Engineer: One acidic side chain stands out at this site, a glutamate on a strand of the target, DUF2190 family protein from Roseomonas. An arginine in the third loop of the binder, a nanobody, forms a salt bridge with it. These are the starting sequences, with residues numbered straight along each chain.

Target: MQNFVQVGEQLRFTAPRDLASGEGVIVGAYFLVSTTAVKSGQQGIGRRVGVVRQPKATGALTEMQKVYWDDTNKVVTGTATGNRLIGASTKAQASADATVEVCLSGQPV

Starting binder: QVQLQESGGGLVQAGGSLRLSCAVSGITLSDYFMYWYRQAPGKQRELVAIIYTSGNTGYADSAKGRFTISRDNTKNTVYLQMDNLKPEDTAVYYCNAWRGLGEYWGQGTQVTVSS

Analyst: The glutamate is Glu23, and the binder's arginine is Arg99. The structures and every binding effect discussed here are calculated, not measured. In the starting model, CDR3 covers the target's 18–23 stretch, while CDR1 and CDR2 sit mostly over Pro55 and the 73–75 stretch.

Engineer: Start in CDR3 with L101Y. The binder's Leu101 rests against the target's Ser21 and Gly22, and its backbone hydrogen-bonds with the backbone of Ser21. Is the candidate a worse binder than the parent?

Analyst: Yes, it is predicted to bind worse, so the parent stays as it was. The model gives no reliable placement for Tyr101. The larger, partly polar ring may suit this spot less well than compact, greasy leucine.

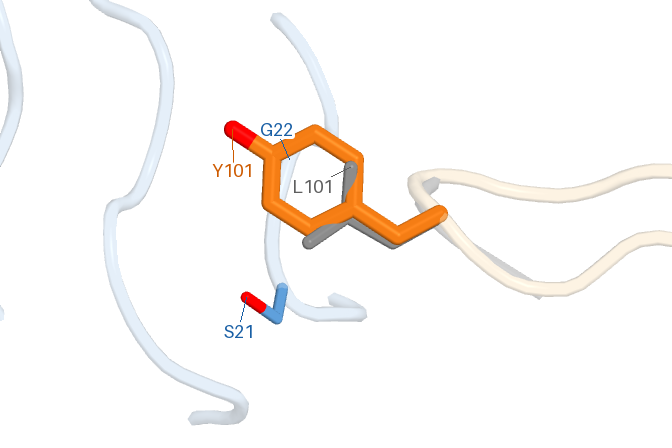
Close-up of L101Y with the old side chain in gray, the new one in orange, and the target's Ser21 and Gly22 in blue. Dashes in these pictures mark polar contacts in a single prediction; the text follows the consensus of the predictions, so the two can differ.

Engineer: Next is N56S in CDR2. The binder's Asn56 hydrogen-bonds to the target's Asn73, which lies in a loop. Predict the consequence for target engagement.

Analyst: Probably weaker engagement, and the parent is unchanged. Ser56 has no dependable modelled position. Serine is polar too, but shorter, so it may not replace asparagine's link to Asn73.

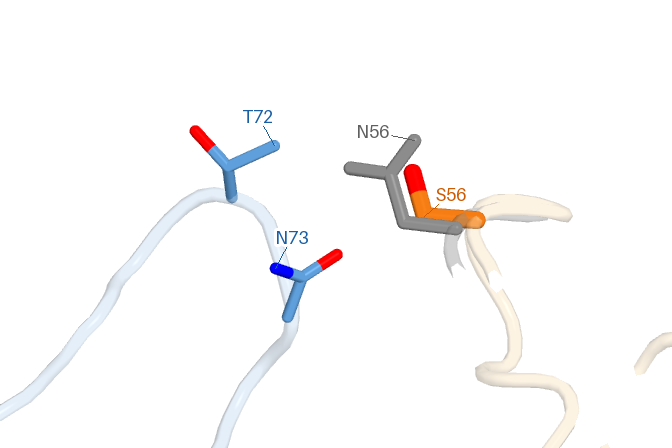
Close-up of N56S, with the target's Thr72 and Asn73.

Engineer: Same position, same parent, but a long charged side chain: N56R. Could you say whether this edit is favourable for binding the target?

Analyst: Unfavourable, and by a large margin in the predictions; Asn56 remains. Arg56 can't be placed with confidence either. Its size and positive charge probably make it a poor stand-in for a small, neutral amide.

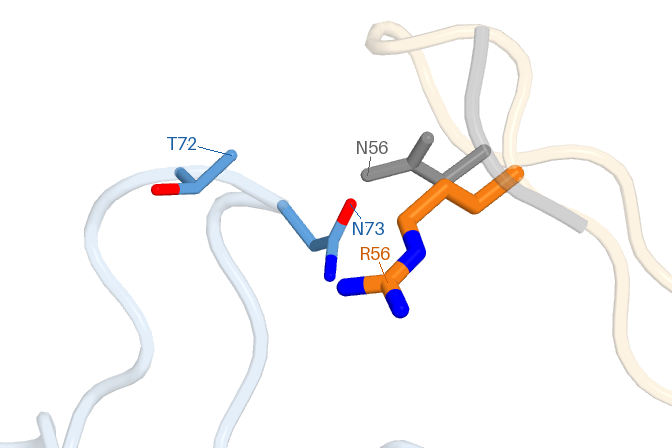
Close-up of N56R, with the target's Thr72 and Asn73.

Engineer: Over to CDR1 and Y35E. The binder's Tyr35 lies against the target's Ala98. Does the candidate bind worse than the parent?

Analyst: Yes, it is expected to bind worse, so Tyr35 stays. Glu35 has only marginal contact with Ala98. A charged side chain gains little from a small nonpolar neighbour, which probably favours the aromatic ring.

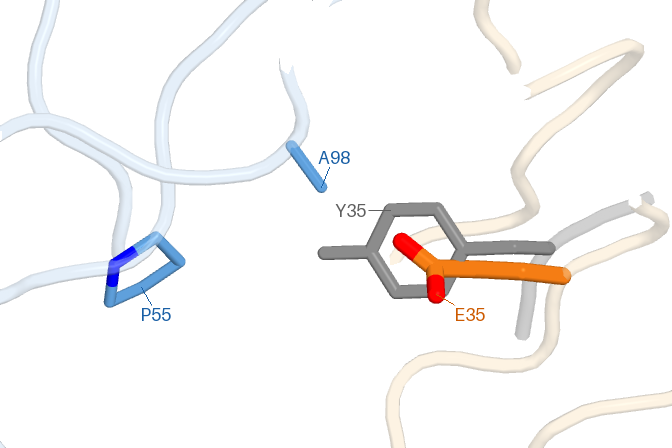
Close-up of Y35E, with the target's Pro55 and Ala98.

Engineer: Y59L, then, at the far end of CDR2. The binder's Tyr59 only grazes the target's Thr58. What consequence do you predict for engagement?

Analyst: Probably no change in engagement, and the parent keeps Tyr59. Leu59 makes the same faint contact with Thr58. With so little at stake there, the loss of an aromatic ring likely matters little.

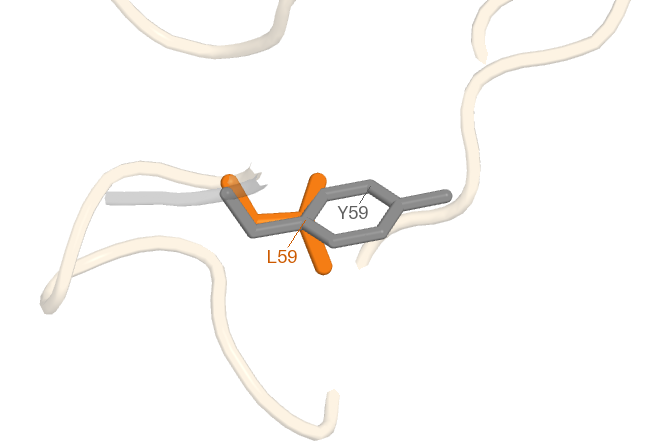
Close-up of Y59L, where no target residue is close enough to be drawn.

Engineer: Now the arginine we began with, in R99N. The binder's Arg99 pairs with Glu23, hydrogen-bonds to the backbone of Asp18 and lies against Ala20, all on the target. It also sits near the target's Arg17, a like charge. Is this edit favourable?

Analyst: No, it is predicted to be strongly unfavourable, and the parent keeps Arg99. Asn99 has no trustworthy modelled pose. Asparagine is shorter and uncharged, so it can't form the salt bridge with Glu23, and that is the likeliest cost.

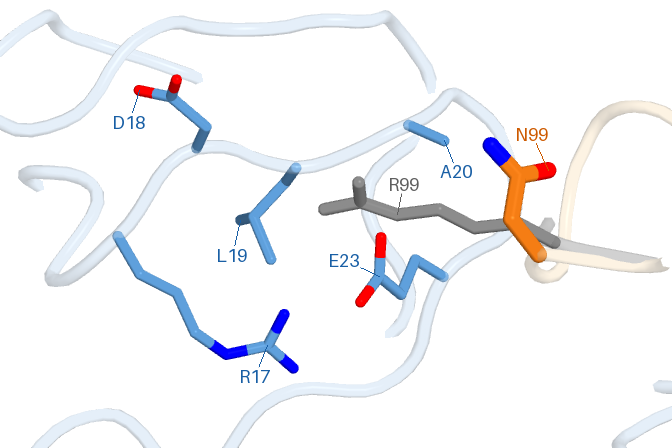
Close-up of R99N, the variant laid onto the earlier design's pose, with the target's Arg17, Asp18, Leu19, Ala20 and Glu23.

Engineer: Its neighbour is next: G100R. The binder's Gly100 has slight contact with the target's Ala20, Ser21, Gly22 and Glu23. Is the candidate a worse binder than the parent?

Analyst: Yes, much worse by prediction, so Gly100 stays. The model doesn't settle on a position for Arg100. Glycine has no side chain, and there is probably little room for a large one so close to the target.

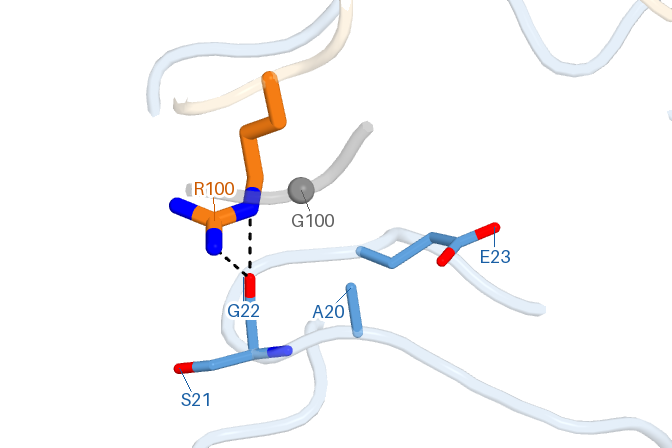
Close-up of G100R, with the target's Ala20, Ser21, Gly22 and Glu23.

Engineer: Back in CDR2, consider Y52E. The binder's Tyr52 lies over the target's Asn73 and Val75. Predict the consequence.

Analyst: Probably much weaker engagement, and the parent is still the starting design. Glu52 can't be positioned reliably. Swapping an aromatic ring for a negative charge likely forfeits the nonpolar contact with Val75.

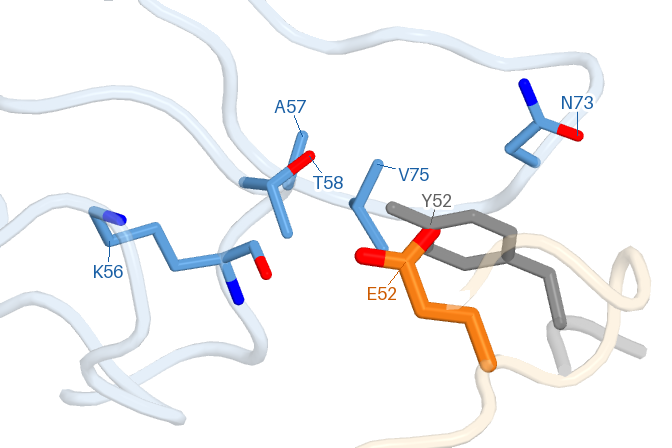
Close-up of Y52E, with the target's Lys56, Ala57, Thr58, Asn73 and Val75.

Engineer: F33H in CDR1. The binder's Phe33 sits against the target's Pro55, Lys74 and Val75. Could you say whether this edit is favourable?

Analyst: Favourable: the candidate is predicted to bind better, and it becomes the parent, with His33 carried forward. His33 keeps all three contacts and adds a hydrogen bond to the backbone of Lys74. Elsewhere, the binder's Asn56 now also rests against Asn73. Histidine is aromatic like phenylalanine but also polar, which probably explains how it does both jobs.

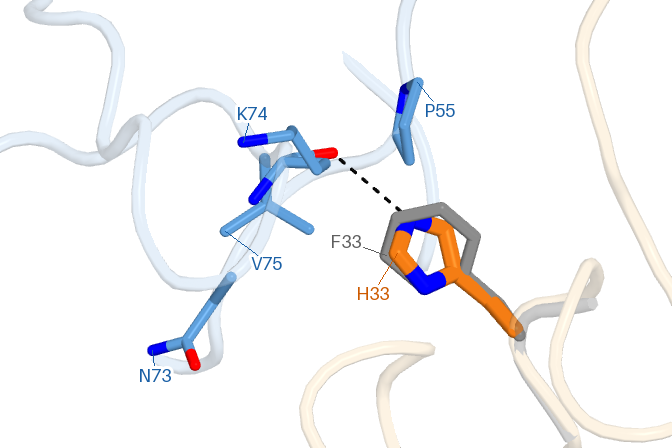
Close-up of F33H, with the target's Pro55, Asn73, Lys74 and Val75.

Engineer: On that His33 parent, take S54E in CDR2. The binder's Ser54 hydrogen-bonds to the target's Asn73. Does the candidate bind worse than the parent?

Analyst: Yes, far worse in the predictions, so Ser54 stays. No settled pose emerges for Glu54. A larger, charged side chain probably fits poorly where a small hydroxyl served, even with Lys74 next along the target chain.

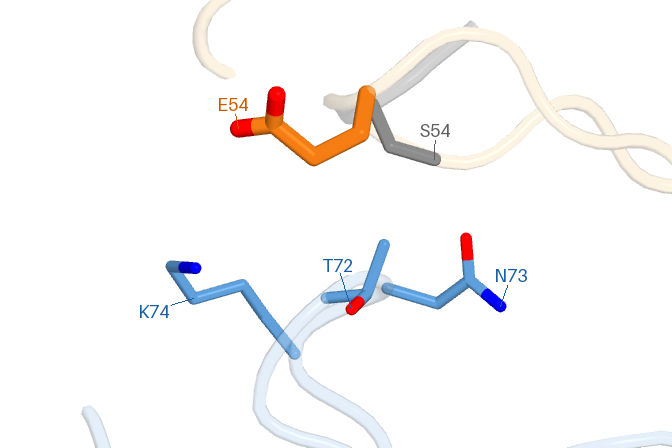
Close-up of S54E, with the target's Thr72, Asn73 and Lys74.

Engineer: L29A, also in CDR1. The binder's Leu29 has no lasting contact with the target. What do you predict for engagement?

Analyst: Probably no change, and the parent keeps Leu29. Ala29 has no lasting target contact either. Trimming a side chain that wasn't engaging the target would be expected to cost little.

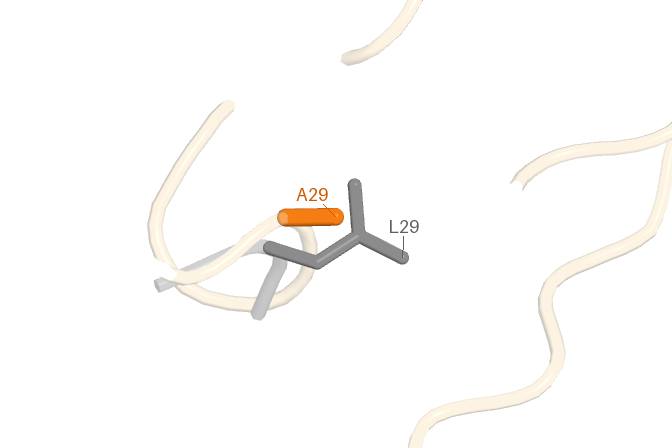
Close-up of L29A, where no target residue is close enough to be drawn.

Engineer: Return to the tyrosine facing the target's Ala98, this time with Y35A. Is that a favourable edit?

Analyst: Unfavourable; the candidate is predicted to bind worse, and Tyr35 stays. Ala35 loses the contact with Ala98. Two others go as well: the binder's His33 with Val75, and its Asn56 with Asn73. Alanine is probably too small to fill the tyrosine's place.

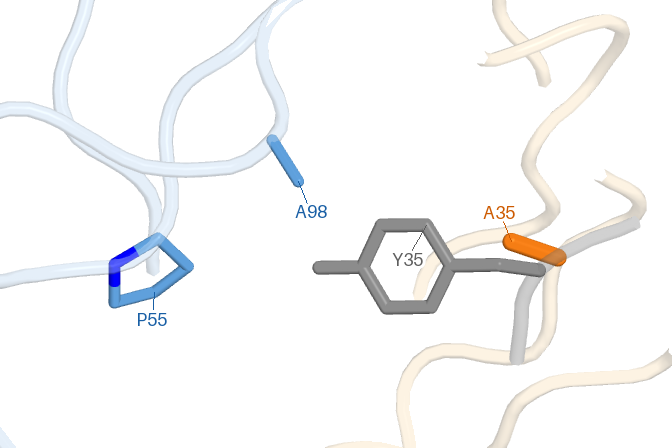
Close-up of Y35A, with the target's Pro55 and Ala98.

Engineer: W98R in CDR3, still on the His33 parent. In the starting model, the binder's Trp98 covers the target's Gln54, Pro55 and Thr99. Is the candidate a worse binder than the parent?

Analyst: No, it is predicted to bind better, so Arg98 joins His33 in the parent. Yet Arg98 has only passing contact with the target's Ala98 and Thr99, less than the tryptophan had. The contacts don't explain this gain.

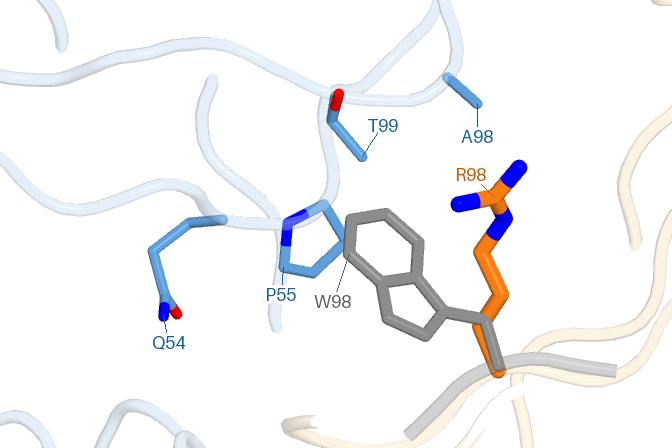
Close-up of W98R, with the target's Gln54, Pro55, Ala98 and Thr99.

Engineer: With both edits in the parent, go back to position 59 for Y59E. The binder's Tyr59 still just grazes the target's Thr58. Predict the consequence.

Analyst: Probably no change in engagement, and Tyr59 remains. Glu59 grazes Thr58 in the same way. Greasy leucine and charged glutamate both come out level with tyrosine here, so this position probably contributes little.

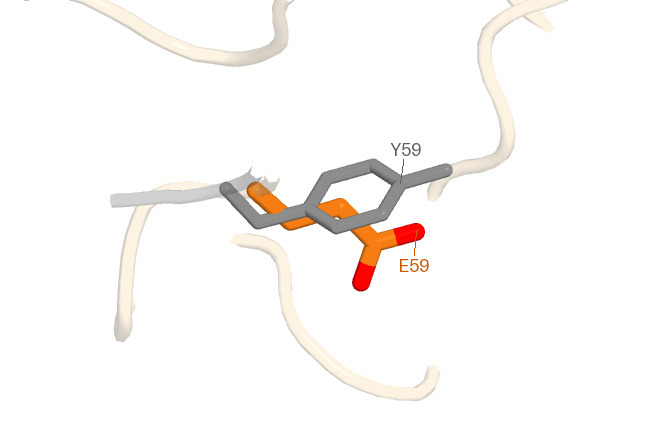
Close-up of Y59E, where no target residue is close enough to be drawn.

Engineer: H33N, then. The parent's His33 touches the target's Pro55, Lys74 and Val75 and hydrogen-bonds to the backbone of Lys74. Could you say whether this edit is favourable?

Analyst: Unfavourable: weaker binding is predicted, and His33 stays. Asn33 has only light contact with Pro55, Asn73, Lys74 and Val75, and the hydrogen bond is gone. The binder's Tyr35 also loses its contact with Ala98. Asparagine is polar but smaller and not aromatic, so it probably covers this patch less well.

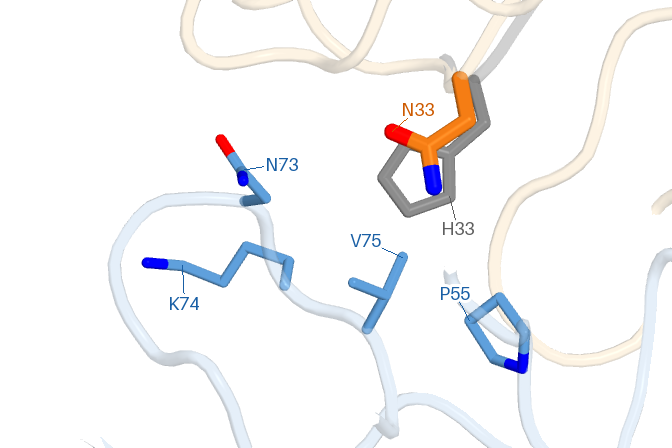
Close-up of H33N, with the target's Pro55, Asn73, Lys74 and Val75.

Engineer: And R99I, on the same parent. The binder's Arg99 holds its salt bridge with Glu23, its hydrogen bond to the backbone of Asp18, and contact with Ala20. Does the candidate bind worse?

Analyst: Yes, worse by prediction, and Arg99 stays. Ile99 still lies against Ala20 and Glu23, but the salt bridge and hydrogen bond are lost. So are two contacts elsewhere, the binder's Tyr35 with Ala98 and its Leu101 with Gly22. Nonpolar bulk probably can't make up for the missing positive charge.

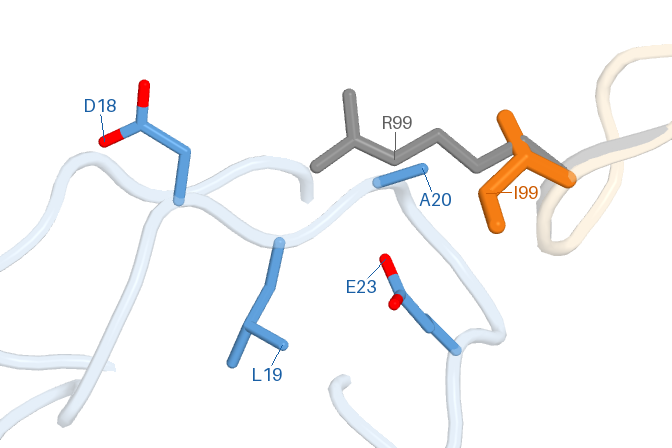
Close-up of R99I, with the target's Asp18, Leu19, Ala20 and Glu23.

Engineer: Which design does that leave as the best?

Analyst: The parent carrying F33H and W98R. It is predicted to bind far better than the starting design, though confidence in its modelled interface is only moderate.

Best design: QVQLQESGGGLVQAGGSLRLSCAVSGITLSDYHMYWYRQAPGKQRELVAIIYTSGNTGYADSAKGRFTISRDNTKNTVYLQMDNLKPEDTAVYYCNARRGLGEYWGQGTQVTVSS

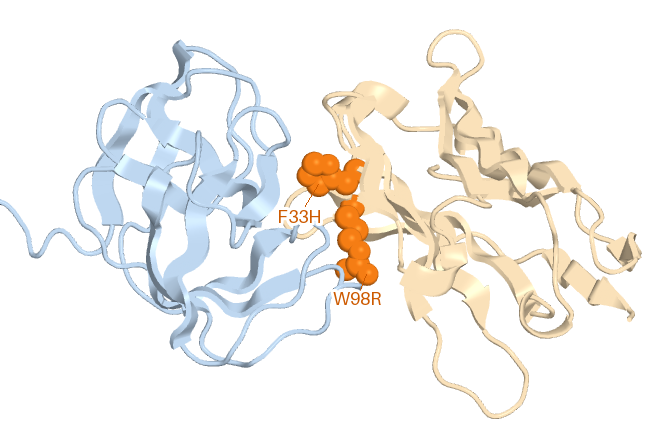
The whole final complex, with the target in pale blue, the binder in pale orange, and the side chains that differ from the start as orange spheres.

Engineer: So what does this target want from a binder?

Analyst: At Glu23, the predictions favor a long, positively charged side chain: Arg99 outranks both asparagine and isoleucine. Beside it, they favor keeping Gly100 bare and Leu101 compact and nonpolar, though each rests on a single edit.

Around Asn73, they favor small, neutral, polar side chains. Asn56 outranks serine and arginine, and Ser54 outranks glutamate. Against Val75 and Ala98, they favor aromatic rings: Tyr52 over glutamate, and Tyr35 over both glutamate and alanine. Position 33, facing Pro55, Lys74 and Val75, does best with a side chain that is both aromatic and polar, since histidine outranks phenylalanine and asparagine.

Engineer: And what should a designer avoid?

Analyst: Negative charge at 35, 52 or 54, and added bulk at 100. Positions 29 and 59 seem tolerant, so they offer little to gain from the changes tried. Arg98 is worth keeping, but as a predicted gain without a clear cause, it is a weak basis for a general rule.